# Designing a minibinder for a Bacteroidota GIN domain protein

The target is a putative auto-transporter adhesin head GIN domain-containing protein from Bacteroidota, possibly one domain of the full protein. The site is mostly loops, with a few strand residues, and mixes aromatic, aliphatic and charged side chains.

Target sequence: MNRIYVFILTFFLIFACSEDANDCFQTSGSIIQQAFEVTSFDKIVVNRDIELIVKEAPEYAVIVETGENLINDVKVEIKENQLILTDNNTCNYVRAYGITKIYVEAPNLTEIRTSSQYEIASDGTLNYDDLTLISEDFNVETEFTVGDFRFTVNSENLTVVSNNLSFFYIDGVVEDLFVGFYAGAGRFEGENLVAQNVNIFHRGSNDMTVNPQESLLGELRGIGNLISVNEPPVVDVERIYTGRLIFD

Starting binder, 68 residues: MNLPRSGILRKIFNAKKDGAESVAMAILARFKLDGYRIKSYKYFLIDDDDDDDDESKWLLLTEYEKRD

Modelled complex:
Amino acid sequence: MNRIYVFILTFFLIFACSEDANDCFQTSGSIIQQAFEVTSFDKIVVNRDIELIVKEAPEYAVIVETGENLINDVKVEIKENQLILTDNNTCNYVRAYGITKIYVEAPNLTEIRTSSQYEIASDGTLNYDDLTLISEDFNVETEFTVGDFRFTVNSENLTVVSNNLSFFYIDGVVEDLFVGFYAGAGRFEGENLVAQNVNIFHRGSNDMTVNPQESLLGELRGIGNLISVNEPPVVDVERIYTGRLIFD
Amino acid sequence: MNLPRSGILRKIFNAKKDGAESVAMAILARFKLDGYRIKSYKYFLIDDDDDDDDESKWLLLTEYEKRD
């Protein structure tokens, strides 16, 4: 075999490894915070590897908290009034996951969609009149759409939609609540959410817990139970499969 | 029973092919209720039963960490 052939092959392998392998072994560095300049938005999409904290405030703010070696690959962008949060750090053999937190302040939001395995939480009460929380597994990285929502709300309308594994820990006050579990094993834990009118669509396999004051309507289409901590004057829940309405 | 604070959980389960996702999700939901965060998961067939009415054997792999 030709010695020149062996040397050329070895050189190519060394060159290729040095460019990609360094990113995989990069430590996160010291934790820093960086503010991002943003325009207005009324929707958020949070993608994998990001924990989101949302606070109602008169002005818009986005602060990324992550390692100094990671910050340049955390993307904050706005498209059509939608804040899109993306962690583009490619691979990791040595650093801990779950280090990136993003703090978002907004005067009003209408939609928050998760594609992250980490929690979305409110900092204080969100007084947004019409809010939709979405956890759906038709996103590009469905294996990461398993993160939970933990919110305190004071809203006119709250809508929760899931077909996955998200748990929704919601307290506060709403006029109208809709919870739609179209598949999956996610949970709704709303015993401390005082809701005047509750409507549910339950084809999931786990519990929905609600606190209706005037009406409880909807359909039980799977094996998951609907637990109501109060029996309101109007109850009309159709049981189509084995899941039960339970007054606790 | 004490799991490490983080790692990979391996679970073998039986399910029909069109029910495997539902069984996997039930296992994962219980694990979340036990105080763990799911960082990623996948499941795949490890022993195929040719009878459509019989259950096959599946492996669930779950990367996890204990919630603080």

At the outset, the binder's helix 1 lies against the target's L165, F167 and A185, while its strand 2 runs past the target's Y97, Y118, F144 and V146. Every structure and binding outcome here comes from computation rather than experiment. Each step makes one or two swaps in the parent sequence, meaning the best design so far.

Step 1. Y41H replaces a strand 2 tyrosine that rests against the target's E143 and V146. Predicted affinity is lower, so the tyrosine stays. The variant cannot be placed reliably on the target, leaving no contacts to explain the drop.

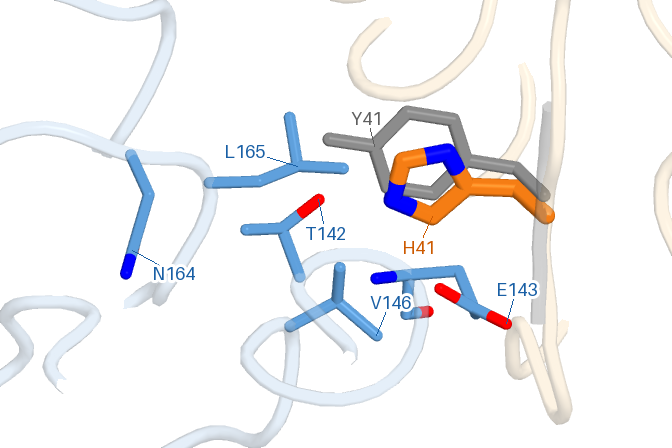
Y41H near target T142, E143, V146, N164 and L165, with the old side chain gray, the new one orange and target residues blue. Only one of the repeated predictions is pictured each time, with dashes for its possible hydrogen bonds; the description keeps to bonds found in a majority of the models.

Step 2. E21K reverses the charge of a helix 1 glutamate lying close to the target's D137. Predicted affinity is higher, and the swap joins the parent sequence. K21 makes no lasting target contact, so the gain probably comes from removing repulsion between two negative charges.

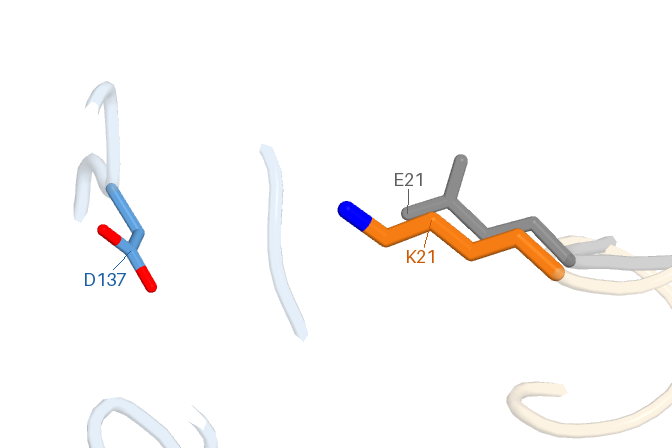
E21K beside the target's D137.

Step 3. R30A+L33A trims two helix 1 residues: R30 has no regular target partner, while L33 leans on the target's F167 and R187. The pair gives far lower predicted affinity and is dropped. The binder shifts, with A30 meeting the target's A185 and A33 out of contact. Lost leucine packing is a plausible cause, though neither swap is tested alone.

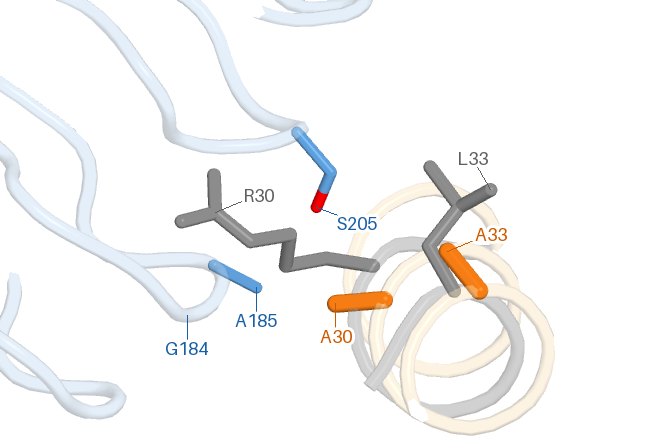
R30A+L33A near target G184, A185 and S205, with the old binder laid onto the new pose.

Step 4. A29T enlarges a helix 1 alanine tucked against the target's F167 and A185. Predicted affinity is much lower, and the alanine remains. No dependable pose emerges, but threonine's branched side chain may be too bulky here, and it generally suits helices less well.

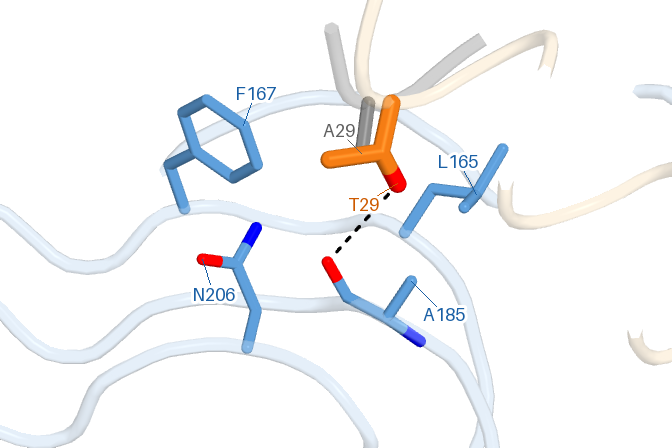
A29T among target L165, F167, A185 and N206.

Step 5. L9K+K39I changes a strand 1 leucine with no settled target contact and a strand 2 lysine that makes a backbone hydrogen bond to the target's Q117. Predicted affinity comes out higher, and both swaps are kept. I39 sits against the target's Y97, K9 finds no partner, and binder M25 loses touch with the target's N164. Nonpolar packing against the tyrosine ring may help, but the two effects cannot be separated.

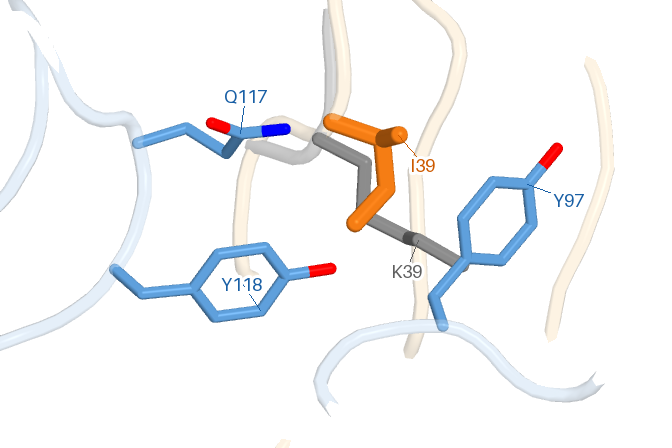
K39I with the target's Y97, Q117 and Y118.

Step 6. Y41H is applied to the updated parent sequence, whose tyrosine still touches the target's E143 and V146. Predicted affinity is about unchanged, and the swap is not adopted. H41 stays against E143 and hydrogen bonds to its backbone but leaves V146, while binder A29 loses the target's A185. These changes may offset each other, and the contrast with step 1 suggests that the surrounding sequence matters.

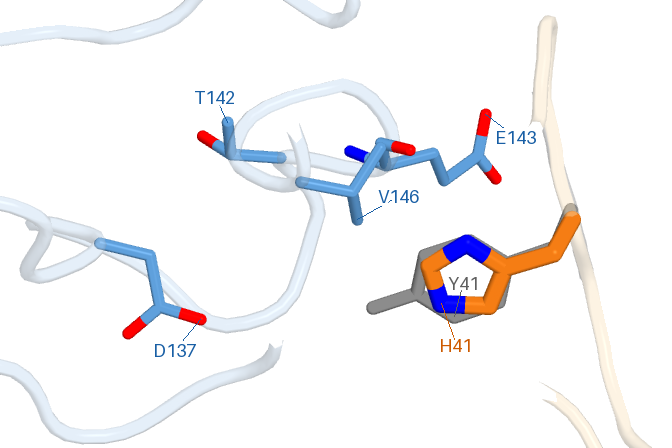
Y41H near target D137, T142, E143 and V146.

Step 7. R10E flips the charge of a strand 1 arginine that has no consistent target contact. With predicted affinity roughly level, the parent sequence stands. E10 is equally unengaged, which probably explains why its charge matters little.

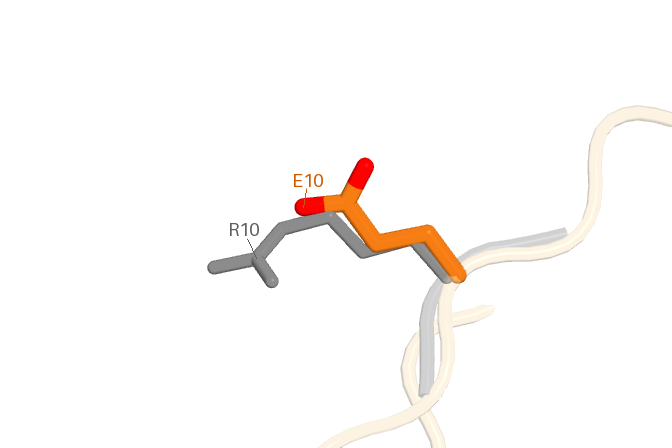
R10E, with no target residue close enough to draw.

Step 8. K32M+I38W alters helix 1 and strand 2. K32 hydrogen bonds to the backbone of the target's V146 and L165, forms a salt bridge with D148 and lies against F167; binder I38 touches the same V146. Predicted affinity is far lower, and neither swap survives. There is no trustworthy pose to inspect. Methionine cannot reproduce lysine's polar bonds and tryptophan may crowd its neighbors, so either could be responsible.

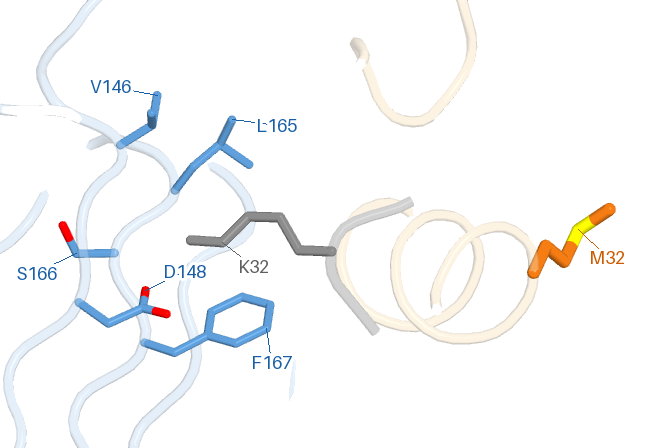
K32M near target V146, D148, L165, S166 and F167, with the variant laid onto the earlier design's pose.

Step 9. M25S shortens a helix 1 methionine that contacts the target's L165. The result is lower predicted affinity, so methionine is retained. Serine still reaches L165, but a small polar group presumably covers that greasy side chain less well.

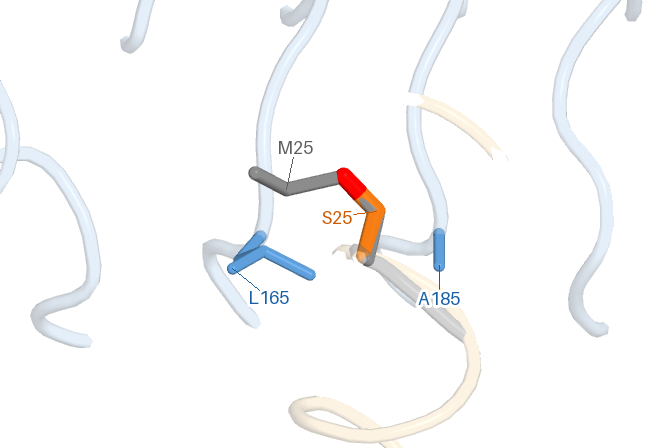
M25S beside the target's L165 and A185.

Step 10. M25I+R37M changes the same methionine, on the target's L165, and a strand 2 arginine lying against the target's Y118. Predicted affinity is lower than for the parent sequence, which is kept. I25 touches the target's L165, G184 and A185, M37 holds on to Y118, and binder K32 adds packing against L165. These contacts do not explain the loss.

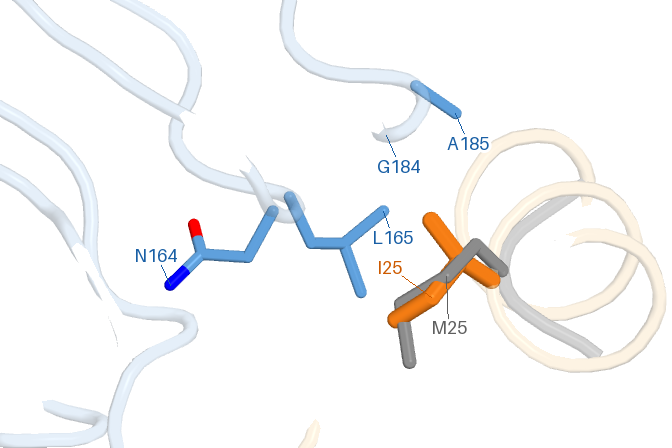
M25I among target N164, L165, G184 and A185.

Step 11. A26D puts an aspartate in helix 1, where alanine only grazes the target's A185. This variant has higher predicted affinity and becomes the parent sequence. D26 hydrogen bonds to the target's S205, suggesting that the carboxylate helps by reaching a polar partner that alanine cannot use.

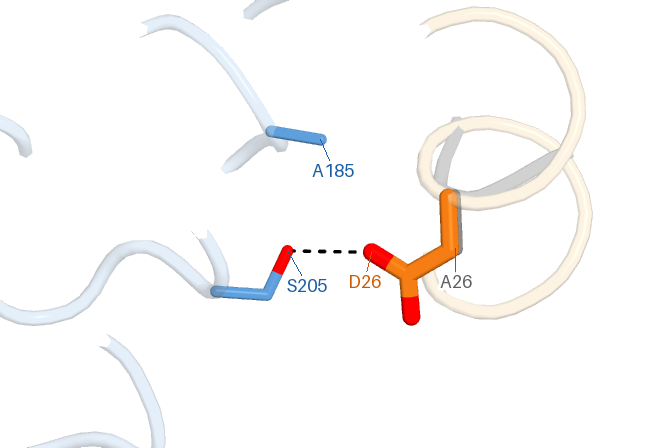
A26D with the target's A185 and S205.

Step 12. L33Q+S40R replaces the helix 1 leucine on the target's F167 and R187, and a strand 2 serine on the target's F144. Predicted affinity hardly moves, and neither swap is carried forward. Q33 preserves the packing and adds a hydrogen bond to the target's N206. R40 keeps F144 but brings positive charge near the target's R48. A gain and a penalty may cancel, or both swaps may be neutral.

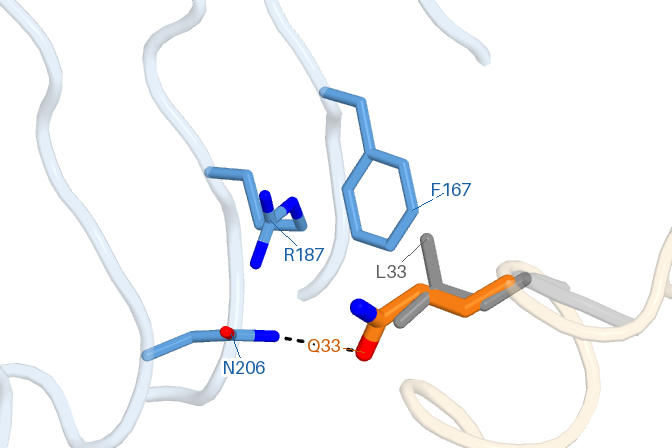
L33Q near target F167, R187 and N206.

Step 13. K32N changes only the lysine that bonds to the target's V146, L165 and D148 and rests on F167. Predicted affinity ends up far lower, so K32 stays. The model finds no convincing placement. Asparagine is short and neutral, and probably cannot span these partners or make up for the salt bridge.

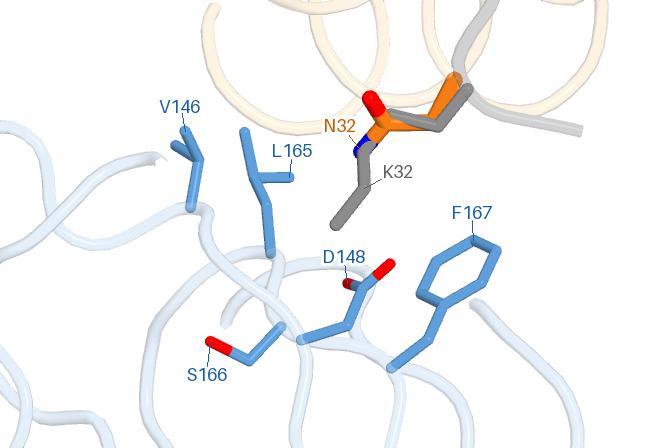
K32N among target V146, D148, L165, S166 and F167.

Step 14. L33Y+R37F introduces two aromatic rings, replacing the leucine on the target's F167 and R187 and the arginine on its Y118. Predicted affinity is lower, and the pair is set aside. Y33 merely brushes R187, while F37 contacts the target's Q117 and Y118, and binder M25 gains the target's G184. Losing contact with F167 may outweigh these additions, although either swap could contribute.

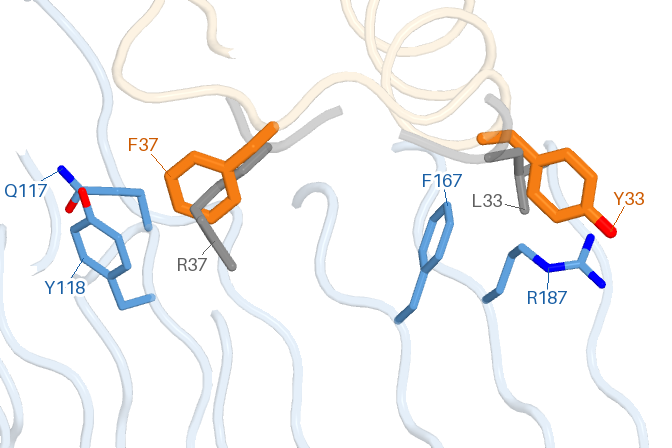
L33Y+R37F with target Q117, Y118, F167 and R187.

Step 15. A29G+I39L changes the alanine against the target's F167 and A185, and the isoleucine that touches its Y97 and makes a backbone hydrogen bond to Q117. Lower predicted affinity leaves the parent sequence in place. G29 only skims the target, L39 trades Y97 and Q117 for Y118, and binder M25 picks up the target's G184. Glycine may leave a gap and loosen the helix, or leucine may fit the strand less well.

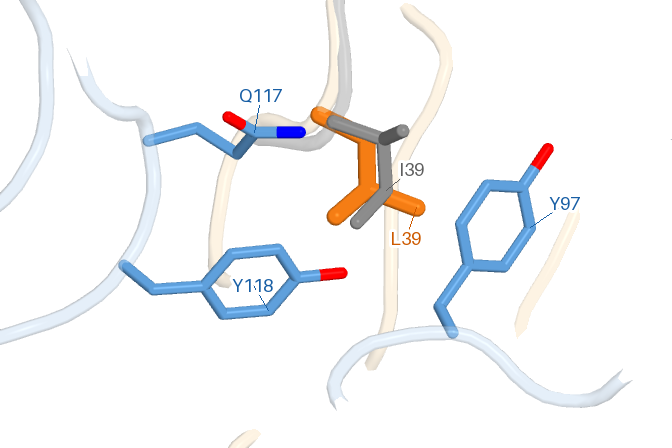
I39L beside the target's Y97, Q117 and Y118.

Step 16. S22Q+E65L replaces a helix 1 serine without a stable target contact and a strand 3 glutamate at the fringe of the target's Y97 and Y118. Predicted affinity is higher, and both swaps enter the parent sequence. Q22 lies against the target's G184 and hydrogen bonds to its backbone and to S205. L65 meets the target's Y97, and binder M25 gains the target's N164 and G184. Both the polar bonds and the added packing plausibly help.

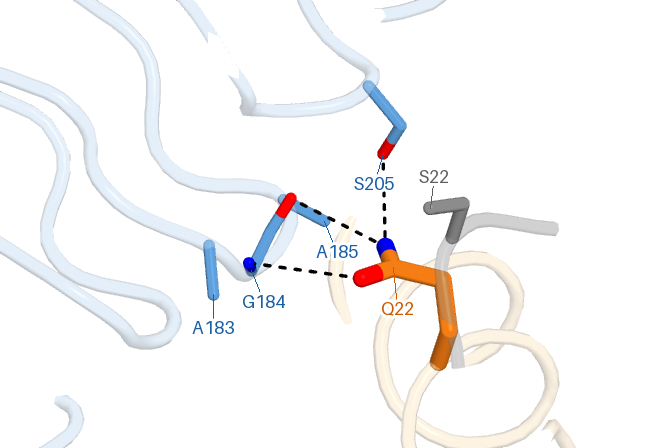
S22Q near target A183, G184, A185 and S205.

Step 17. F44I exchanges a strand 2 phenylalanine that makes no sustained target contact. Predicted affinity is much the same, and F44 remains. Isoleucine does not engage the target either, so this position seems to add little to the interface.

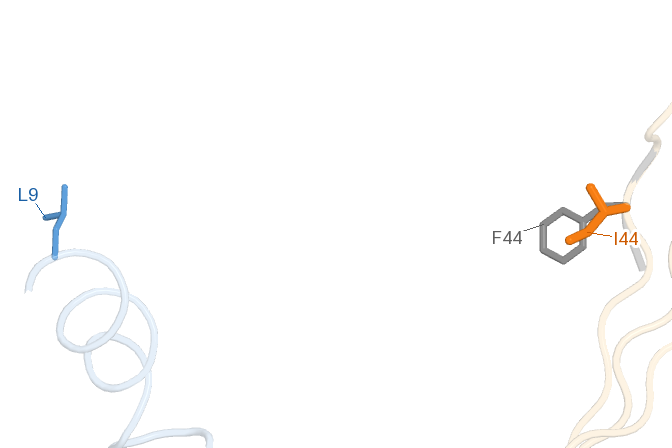
F44I with the target's L9.

Step 18. Q22I+F44L replaces the glutamine bonded to the target's G184 and S205, along with the unengaged F44. The variant's predicted affinity is lower, and it is discarded. Neither new residue holds a target contact. Since position 44 tolerates isoleucine, the lost glutamine bonds are the likelier cause, though Q22I is not tested alone.

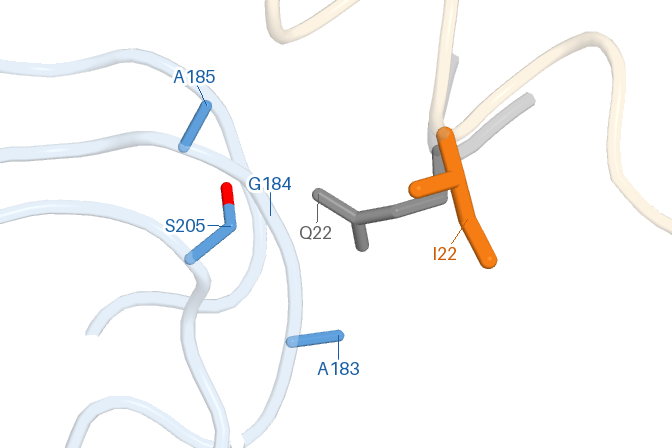
Q22I near target A183, G184, A185 and S205.

The best design is the one from step 16, carrying L9K+E21K+S22Q+A26D+K39I+E65L. Its predicted affinity is far higher than the starting binder's, and its interface is modelled with confidence.

Final sequence: MNLPRSGIKRKIFNAKKDGAKQVAMDILARFKLDGYRIISYKYFLIDDDDDDDDESKWLLLTEYLKRD

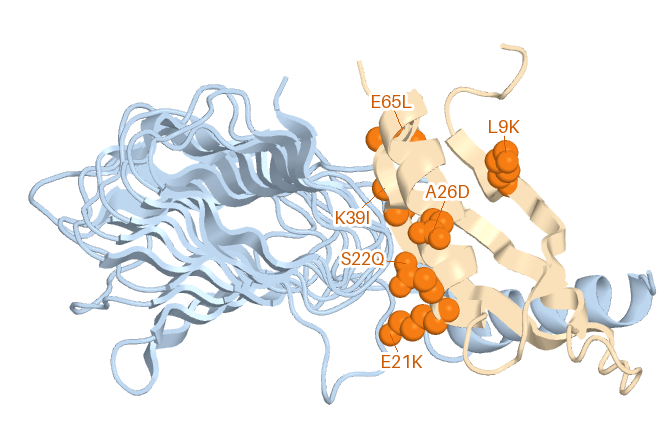
The final complex, with the target pale blue, the binder pale orange and side chains that differ from the start as orange spheres.

The predictions favor a binder anchored by lysine at position 32, long enough to lie across the target's F167 and bond to D148 and the nearby backbone. Around it, helix 1 does best with methionine at 25, alanine at 29 and a side chain at 33 that still reaches F167, as leucine and glutamine do. Binder L28 adds packing against the target's L165. Toward the target's G184 and S205, the preference turns polar, with hydrogen bonds from binder Q22 and D26.

Along the strands, the favored design puts nonpolar I39 and L65 against the target's Y97, which also hydrogen bonds to binder E63. Binder R37 and I39 cover the target's Y118, while I38, S40 and Y41 meet the target loop containing E143, F144 and V146.

The predictions argue against replacing the binder's K32, putting threonine at 29 or serine at 25, and leaving a negative charge at 21 near the target's D137. Paired swaps also caution, less firmly, against glycine at 29, alanine or tyrosine at 33, and a nonpolar residue at 22. Extra contacts alone do not ensure higher predicted affinity: each side chain seems to need the shape and chemistry that suit the patch it faces.